Student: The target is a GntR family transcriptional regulator from Micromonosporaceae.

Target sequence: MPYEQAEYRRIADGITGQIRSGELKAHEKLPSTAELAEKHHVSLATVNRAFGLLHDRGLVYGKQGKGVFVAEVE

Starting binder sequence: DDEEDEDSIRDLRRYVRQIKREYPDELRRLENGNTDGFSEEQLEDLINFRSILRWYSDILRAAGDDDDDDD

A model of the two together, with the target as the first chain:
């Protein structure tokens, strides 16, 4: 079983926890895809999978050329 | 950094194209609610791939809402 599937979920769950605890605030910029890939020792594809999951959870939004940001949750 | 975020979008686009090339029928079946025959692991992957496609699509819409890339 590829451990990269588990890694993308772990990354997304970690960021979800930071958002829900208030450690990461609405409209705060997340580390870039490259920075997260280096931090977690994973591929860019794994980080993109994590961002896809976070977006599906309604927790992030992206701005082309600017990065990924924490969404405002109502 | 803007240059890193531009490279990240280029990498995402490449990954999205790869997903669409490798799983076109599976993604269509998922969209239609036809999940019969998928293993639990396949379904999890396909749902994540759909999320990635939606992620990319929303980034493009936020950048400019003039392109009717209808699919």
């Amino acid at each position: 079983m590829p451990y990269e599937q588990a890694e993308y979920r772990r990354i997304a769950d970690g960021i979800t926890g930071q958002i829900r605890s208030g450690e990461l605030k609405a409209h705060e910029k997340l580390p870039s895809t490259a920075e997260l890939a280096e931090k977690h020792h994973v591929s860019l594809a794994t980080v993109n999978r994590a961002f896809g999951l976070l977006h599906d959870r309604g927790l992030v939004y992206g701005k082309q050329g600017k990065g990924v940001f924490v969404a405002e949750v109502e | 950094d803007d240059e890193e975020d531009e490279d990240s979008i280029r990498d995402l686009r490449r990954y999205v194209r790869q997903i669409k090339r490798e799983y076109p029928d599976e993604l269509r079946r998922l969209e239609n609610g036809n999940t019969d025959g998928f293993s639990e692991e396949q379904l999890e992957d396909l749902i994540n791939f759909r999320s990635i496609l939606r992620w990319y699509s929303d980034i493009l819409r936020a950048a400019g809402d003039d392109d009717d890339d209808d699919d």

All structures and outcomes here come from computation, not measurement.

The first design makes the binder edits E4G, S51T and I52L. Beforehand, E4 hydrogen-bonds to target S32 near the like-charged E35, S51 rests against target G52 and D56, and I52 against target R49. What happens?

Tutor: It underperforms badly in silico, with no reliable placement on the target. Glycine may loosen the binder's first helix, or the reshaped side chains may fit poorly along its third. The starting sequence remains the working design.

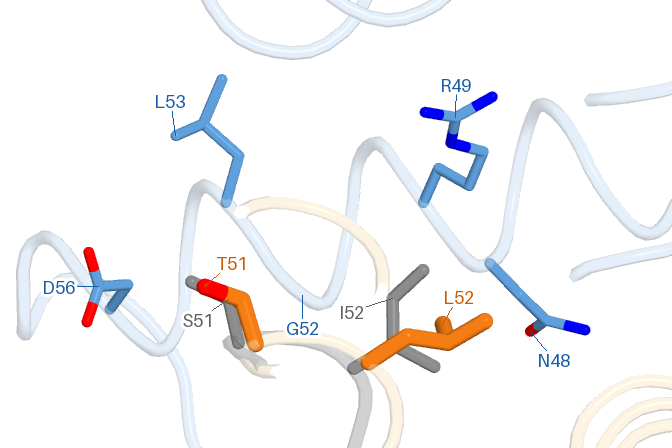
Binder edits S51T and I52L near target R49, G52 and D56, with old side chains gray, new ones orange and target residues blue. Here and below, any dashes link polar atoms that lie close in one sampled model; the text goes by what most predictions agree on, which may be fewer bonds.

Student: What about D2E with D11W? D2 grazes target G65 and K66, while D11, in the first helix, lies against target L44.

Tutor: The modelled interface deteriorates. E2 grazes only target G65, and W11 reaches target L44 and A45. Binder S51 gains a hydrogen bond to target D56, but binder Y15 leaves target R49. The bulky tryptophan may gain its contact by disturbing nearby packing.

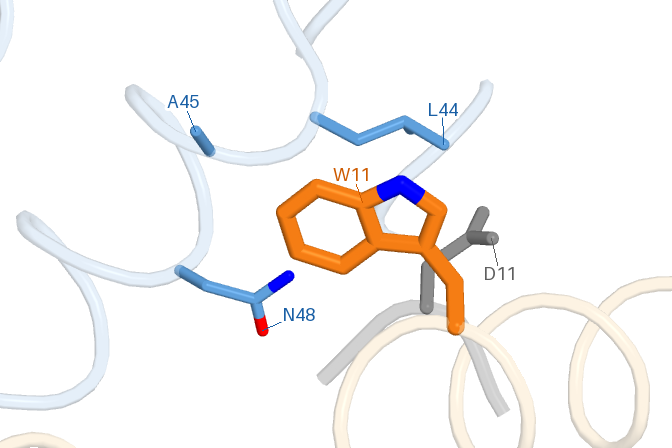
Binder edit D11W beside target L44, A45 and N48.

Student: Next come D1Y and L12A. D1, in the opening loop, brushes target K29, and L12, in the first helix, meets target N48.

Tutor: The calculation strongly disfavors the pair and gives no trustworthy contacts. Shrinking leucine to alanine may leave a gap over target N48, although the tyrosine could also contribute.

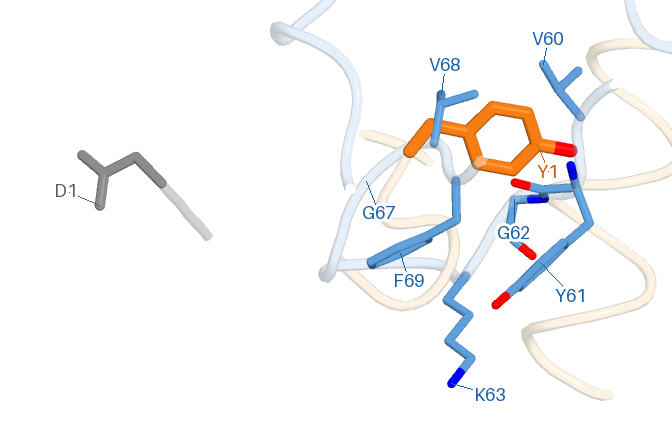
Binder edit D1Y, overlaid on the working design's pose, with target Y61, G62 and K63.

Student: Suppose S51T is paired with D58Q. In the third helix, S51 touches target G52 and D56, and D58 both leans on and hydrogen-bonds to target H55.

Tutor: This design underperforms by a wide margin in silico, and its placement is uncertain. Threonine's extra methyl may crowd the target helix, or glutamine may be a poorer partner for histidine than the short, charged aspartate.

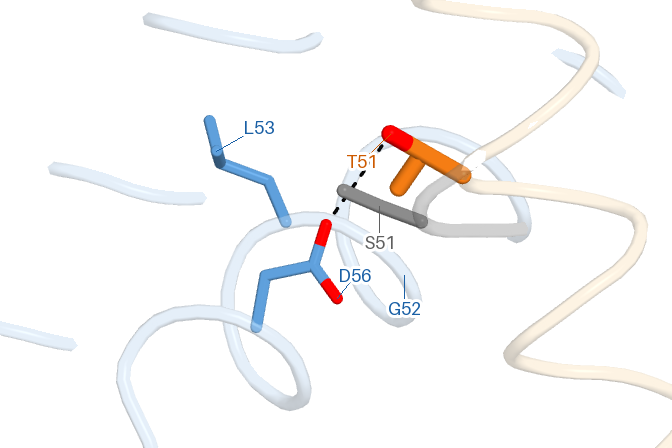
Binder edit S51T with target G52, L53 and D56.

Student: And R54L with D58I? R54 only skims target H55 and D56, while D58 has that hydrogen bond to target H55.

Tutor: The modelled interface deteriorates sharply, leaving no convincing arrangement. An isoleucine side chain cannot make the hydrogen bond, and two greasy replacements probably suit this polar patch poorly.

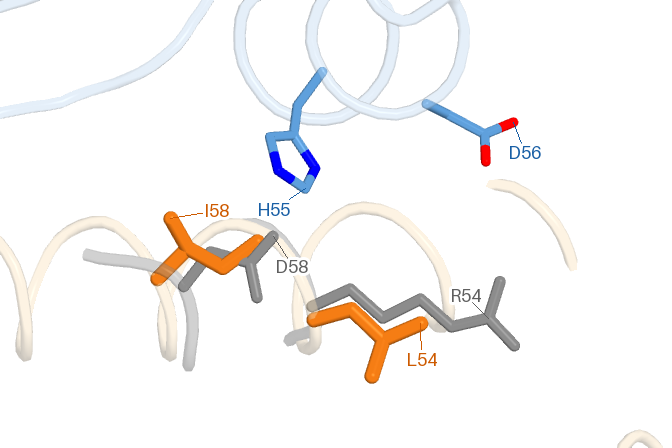
Binder edits D58I and R54L, laid onto the working design's pose, near target H55 and D56.

Student: How do L12F, Y15I and D45E fare? L12 contacts target N48, and Y15 covers target A45 and R49. In the third helix, D45 hydrogen-bonds to target Q5 and forms a salt bridge with target R49.

Tutor: They are heavily disfavored by the calculation, which cannot place the binder with confidence. Adding a ring at 12 and removing one at 15 may spoil the first helix's fit, but the effect of the longer acid cannot be separated out.

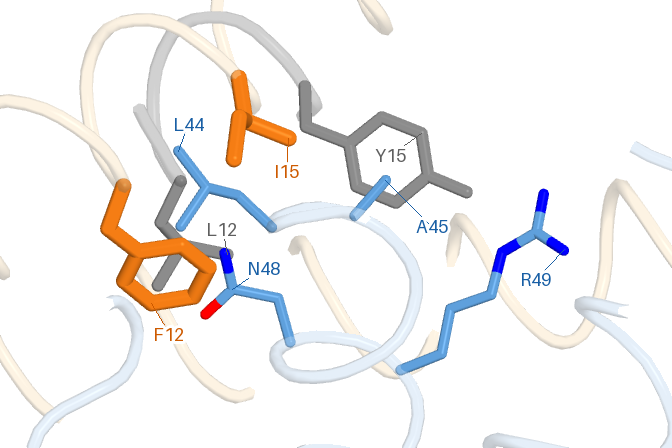
Binder edits Y15I and L12F facing target L44, A45, N48 and R49.

Student: Take I52Y and W55V. I52 touches target R49. One helical turn along, W55 sits among target F51, G52, H55, V60, Y61, G62 and V68.

Tutor: The design underperforms severely in silico, and no dependable complex emerges. Valine is probably too small for that largely nonpolar pocket between the target's helix and strands, and tyrosine may be too large at 52.

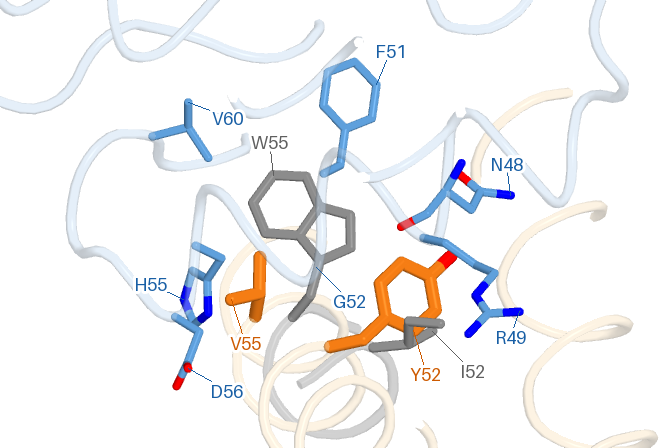
Binder edits W55V and I52Y, superposed on the working design's pose, with target R49, F51, H55 and V60.

Student: What of D7F and W55F? D7, in the first helix, has no consistent target contact, and W55 occupies that pocket.

Tutor: The modelled interface improves, and this becomes the working design. F7 lies against target G67 and V68. F55 keeps target F51, H55, G62 and V68 but gives up G52, V60 and Y61. Binder E4 is no longer close to target E35, and binder D5 stops packing against target G65. A smaller ring seems sufficient for the pocket while F7 adds nonpolar contact, though neither edit can take sole credit.

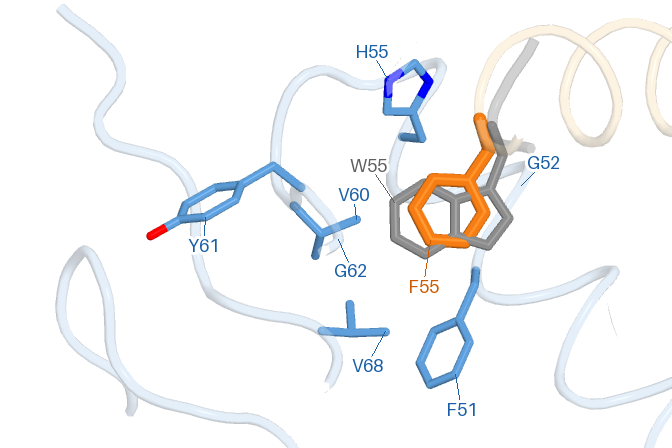
Binder edit W55F among target F51, H55, G62 and V68.

Student: From there, the edits are F7T, E44K and F55R. The two rings have the contacts you just described, and E44 lightly touches target Y8 and R9.

Tutor: The calculation disfavors this strongly and finds no credible docking. Arginine would bury a charge in the nonpolar pocket, lysine could repel target R9, and threonine offers less surface than F7. Any of these might be responsible.

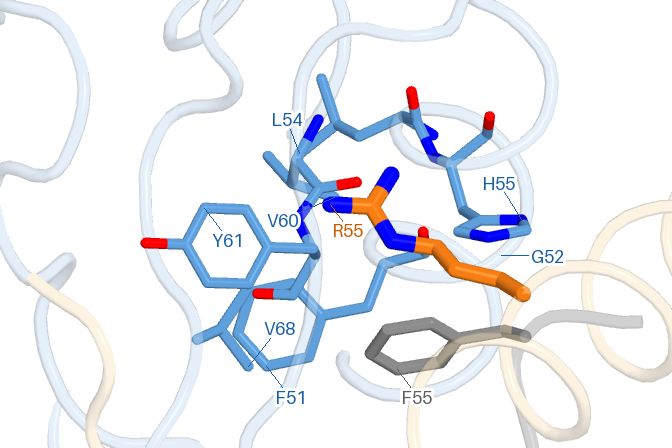
Binder edit F55R, overlaid on the working design's pose, amid target F51, H55, V60 and V68.

Student: Consider E6T, D45A and I59S. E6 brushes target K29, S32 and T33, D45 pairs with target Q5 and R49, and I59, in the third helix, rests on target G62 and Q64.

Tutor: There is a large deterioration in the modelled interface, and the new contacts cannot be read reliably. Serine may be too small and polar to replace isoleucine's packing, but two acids disappear at the same time.

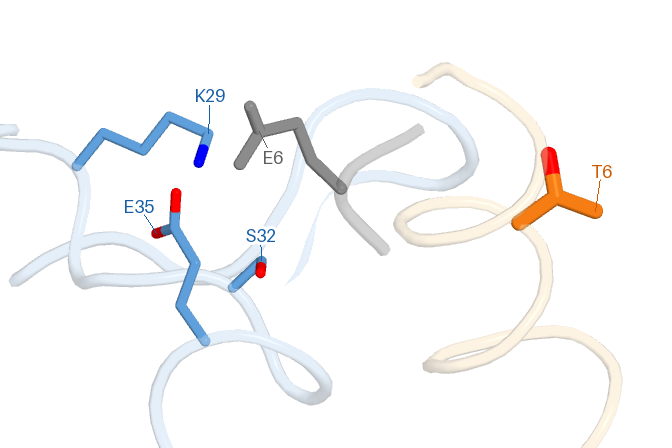
Binder edit E6T, placed on the working design's pose, near target K29, S32 and E35.

Student: What happens with I9Q and F55Q? I9, in the first helix, contacts target Q64, and F55 sits in the pocket by target F51.

Tutor: In silico the pair greatly underperforms, with no settled position on the target. Both edits trade hydrophobic side chains for amides, which are probably costly to bury without hydrogen-bond partners.

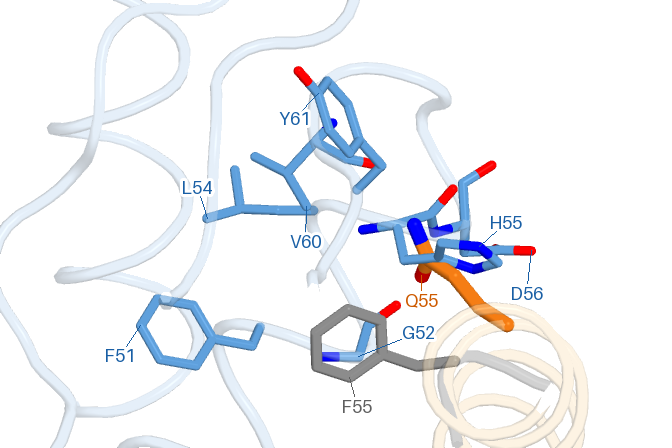
Binder edit F55Q, laid onto the working design's pose, with target F51, H55 and V60.

Student: And E6S with D58I? E6 is at the fringe of target K29, S32 and T33, and D58 hydrogen-bonds to target H55.

Tutor: This is heavily disfavored by the calculation, and the binder's location is unresolved. Each design replacing D58 has fared this way, which suggests its histidine contact matters, although another edit always comes along.

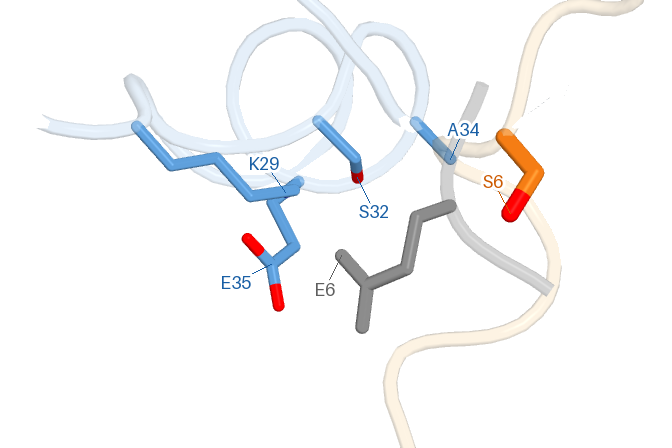
Binder edit E6S, superposed on the working design's pose, beside target K29, S32 and E35.

Student: Now F7I, R54A and I59L. F7 meets target G67 and V68, R54 skims target H55 and D56, and I59 meets target G62 and Q64.

Tutor: The modelled interface deteriorates drastically, with no reliable geometry to inspect. Positions 7 and 59 stay hydrophobic, so either shape matters there or R54 contributes more than its light contacts suggest.

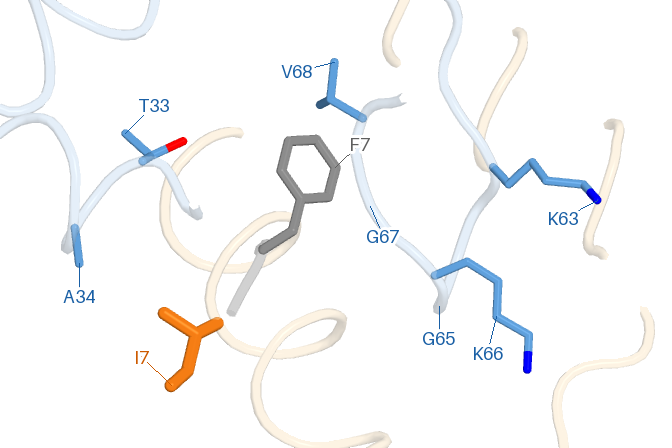
Binder edit F7I near target K66, G67 and V68.

Student: How about E41D and R54G? Both are in the third helix, where E41 just reaches target Q5 and R54 just reaches target H55 and D56.

Tutor: The design underperforms badly in silico and lacks a convincing placement. Such faint contacts do not explain that. Glycine and aspartate are both poorer helix formers than the residues they replace, so the helix itself may suffer.

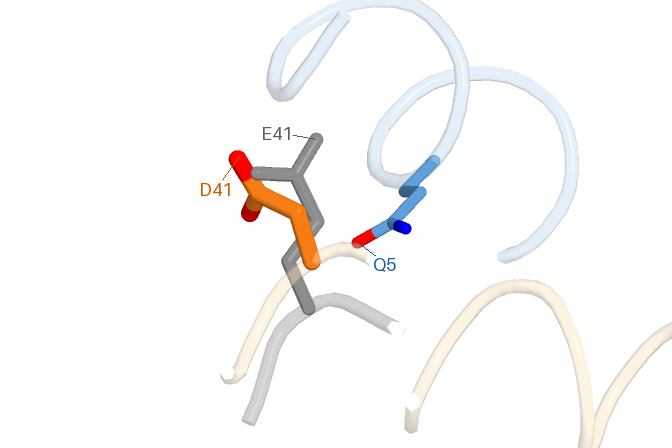
Binder edit E41D with target Q5.

Student: Next are F7L and I52R. F7 lies on target G67 and V68, and I52 on target N48 and R49.

Tutor: The calculation strongly disfavors them and yields no dependable contacts. Arginine at 52 would put a long, positive side chain beside target R49, which plausibly hurts. The leucine's share is unknown.

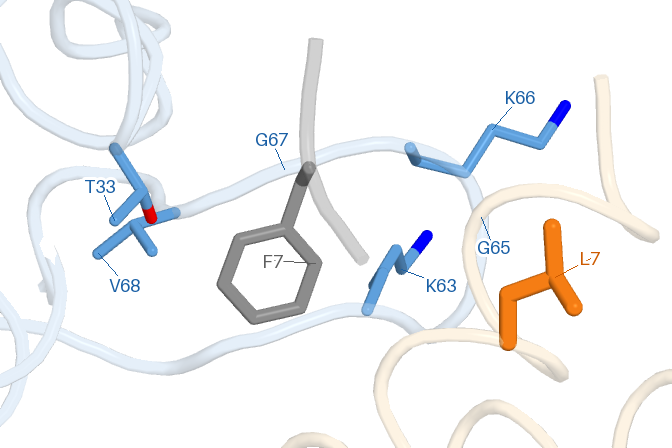
Binder edit F7L, overlaid on the working design's pose, by target K66, G67 and V68.

Student: What do P24G and F49L do? P24, in the second helix, has no lasting target contact, and F49, in the third, grazes target R49.

Tutor: The design underperforms in silico. Neither new residue holds a target contact, binder L12 loses target N48, and binder Y15 loses target A45 and R49. The edits may alter how the binder's helices sit together, shifting the first one indirectly.

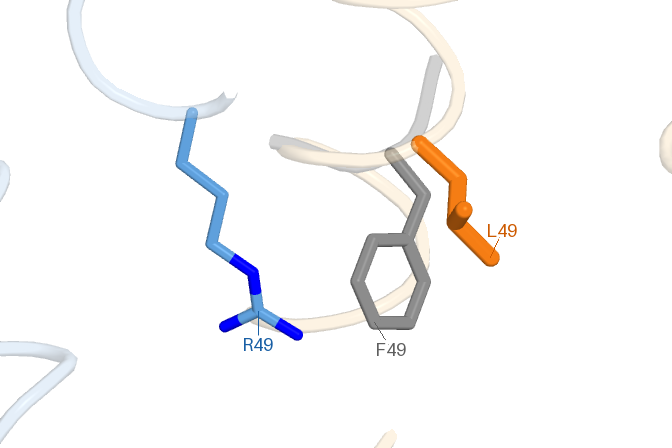
Binder edit F49L beside target R49.

Student: Then N48R with S51L? Binder N48 nestles against target Y8 and R49, hydrogen-bonding to that arginine's backbone and side chain. S51 lies against target G52 and D56.

Tutor: The modelled interface deteriorates severely, and no trustworthy complex is predicted. Arginine probably disrupts those hydrogen bonds while bringing like charges together, and leucine may not fit where serine approaches the target helix.

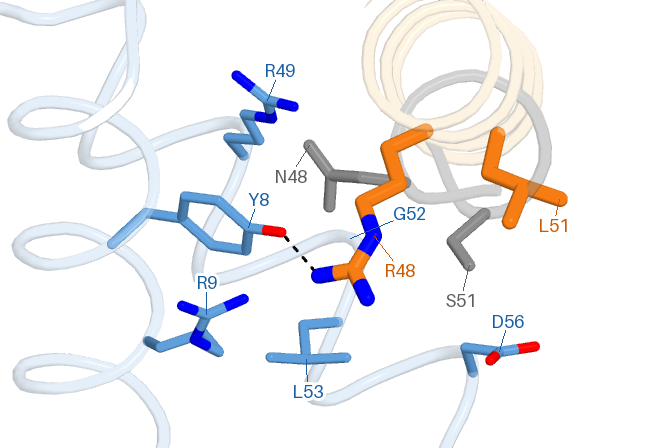
Binder edits N48R and S51L with target Y8, R49, G52 and D56.

Student: What about D45Q and I52V? D45 has its hydrogen bond to target Q5 and salt bridge to target R49, and I52 touches target N48 and R49.

Tutor: This outperforms the working design in silico and replaces it. Q45 only brushes target Q5 and R49, so that salt bridge appears dispensable here, and V52 keeps just target R49. Binder D5 gains a salt bridge to target K29 and packing against target K66 and G67, while binder F7 leaves target G67 and V68. Perhaps the smaller valine lets the binder settle differently, but the local contacts do not explain the gain.

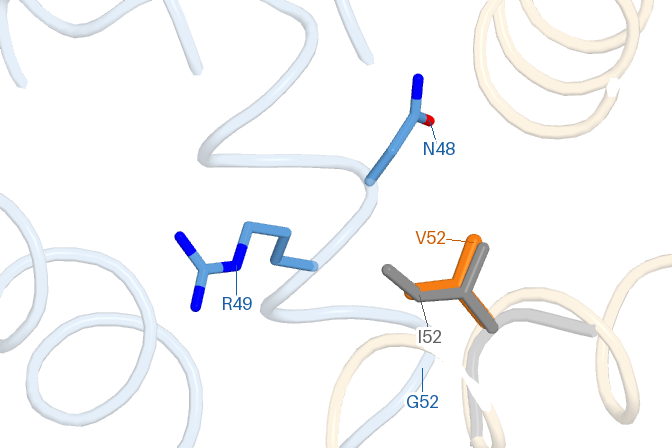
Binder edit I52V near target N48, R49 and G52.

Student: On that background come D1S, E4D and E41A. D1 has no steady partner, E4 touches and hydrogen-bonds to target S32 and is again near target E35, and E41 grazes target Q5.

Tutor: The calculation favors this design, so all three edits are kept. S1 brushes target E35, D4 loses target S32 but stays near E35, and A41 makes no consistent contact. Binder F7 now rests on target L44. Removing an acid near target E35 may ease repulsion, and alanine may steady the third helix, though neither effect is isolated.

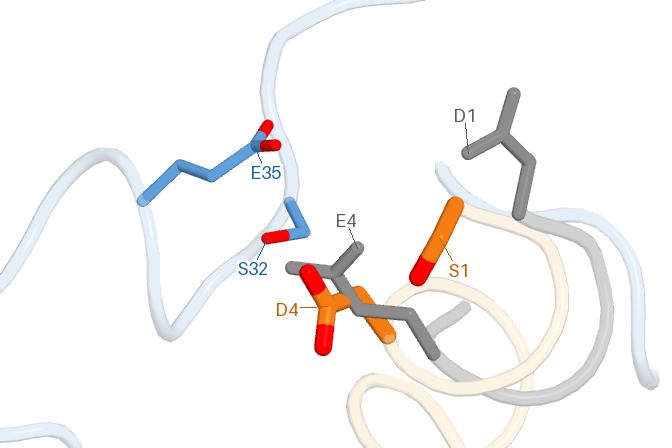
Binder edits E4D and D1S with target S32 and E35.

Student: Which design is best overall?

Tutor: That one, carrying D1S, E4D, D7F, E41A, D45Q, I52V and W55F. It far outperforms the start in silico, and its interface is predicted with confidence.

Final sequence: SDEDDEFSIRDLRRYVRQIKREYPDELRRLENGNTDGFSEAQLEQLINFRSVLRFYSDILRAAGDDDDDDD

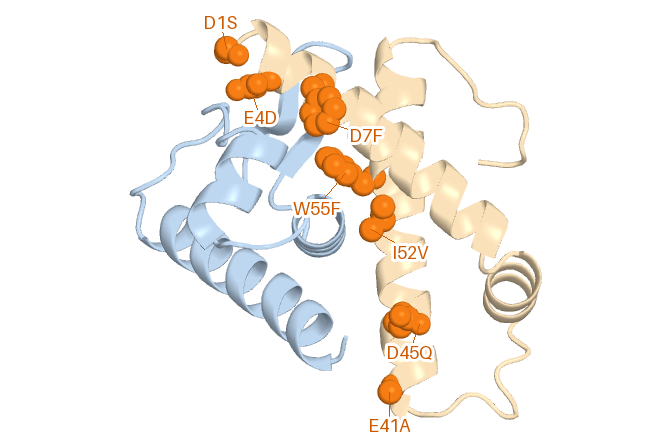
The whole final complex, with the target pale blue, the binder pale orange and side chains that differ from the start as orange spheres.

Student: So what does this target want from a binder?

Tutor: The predictions favor an aromatic ring at binder position 55, in the pocket formed by target F51, H55, Y61, G62 and V68. Around it they favor aspartate at 58 for target H55, isoleucine at 59 for target G62 and Q64, and a small serine at 51 against target G52. Target R49 is surrounded by the binder's hydrogen-bonding N48, the rings of Y15 and F49, and a compact, nonpolar V52.

Along the first helix, binder F7 and D11 cover target L44, binder L12 meets target N48, and binder S8 hydrogen-bonds to target T33. Acids at binder positions 5 and 44 pair with target K29 and R9, respectively.

The predictions disfavor designs with small or polar residues at 55, extra bulk at 51 or 52, positive charges facing target R9 or R49, replacements for D58, or new glycines in the helices. Because every design combines edits, each of these preferences remains an inference.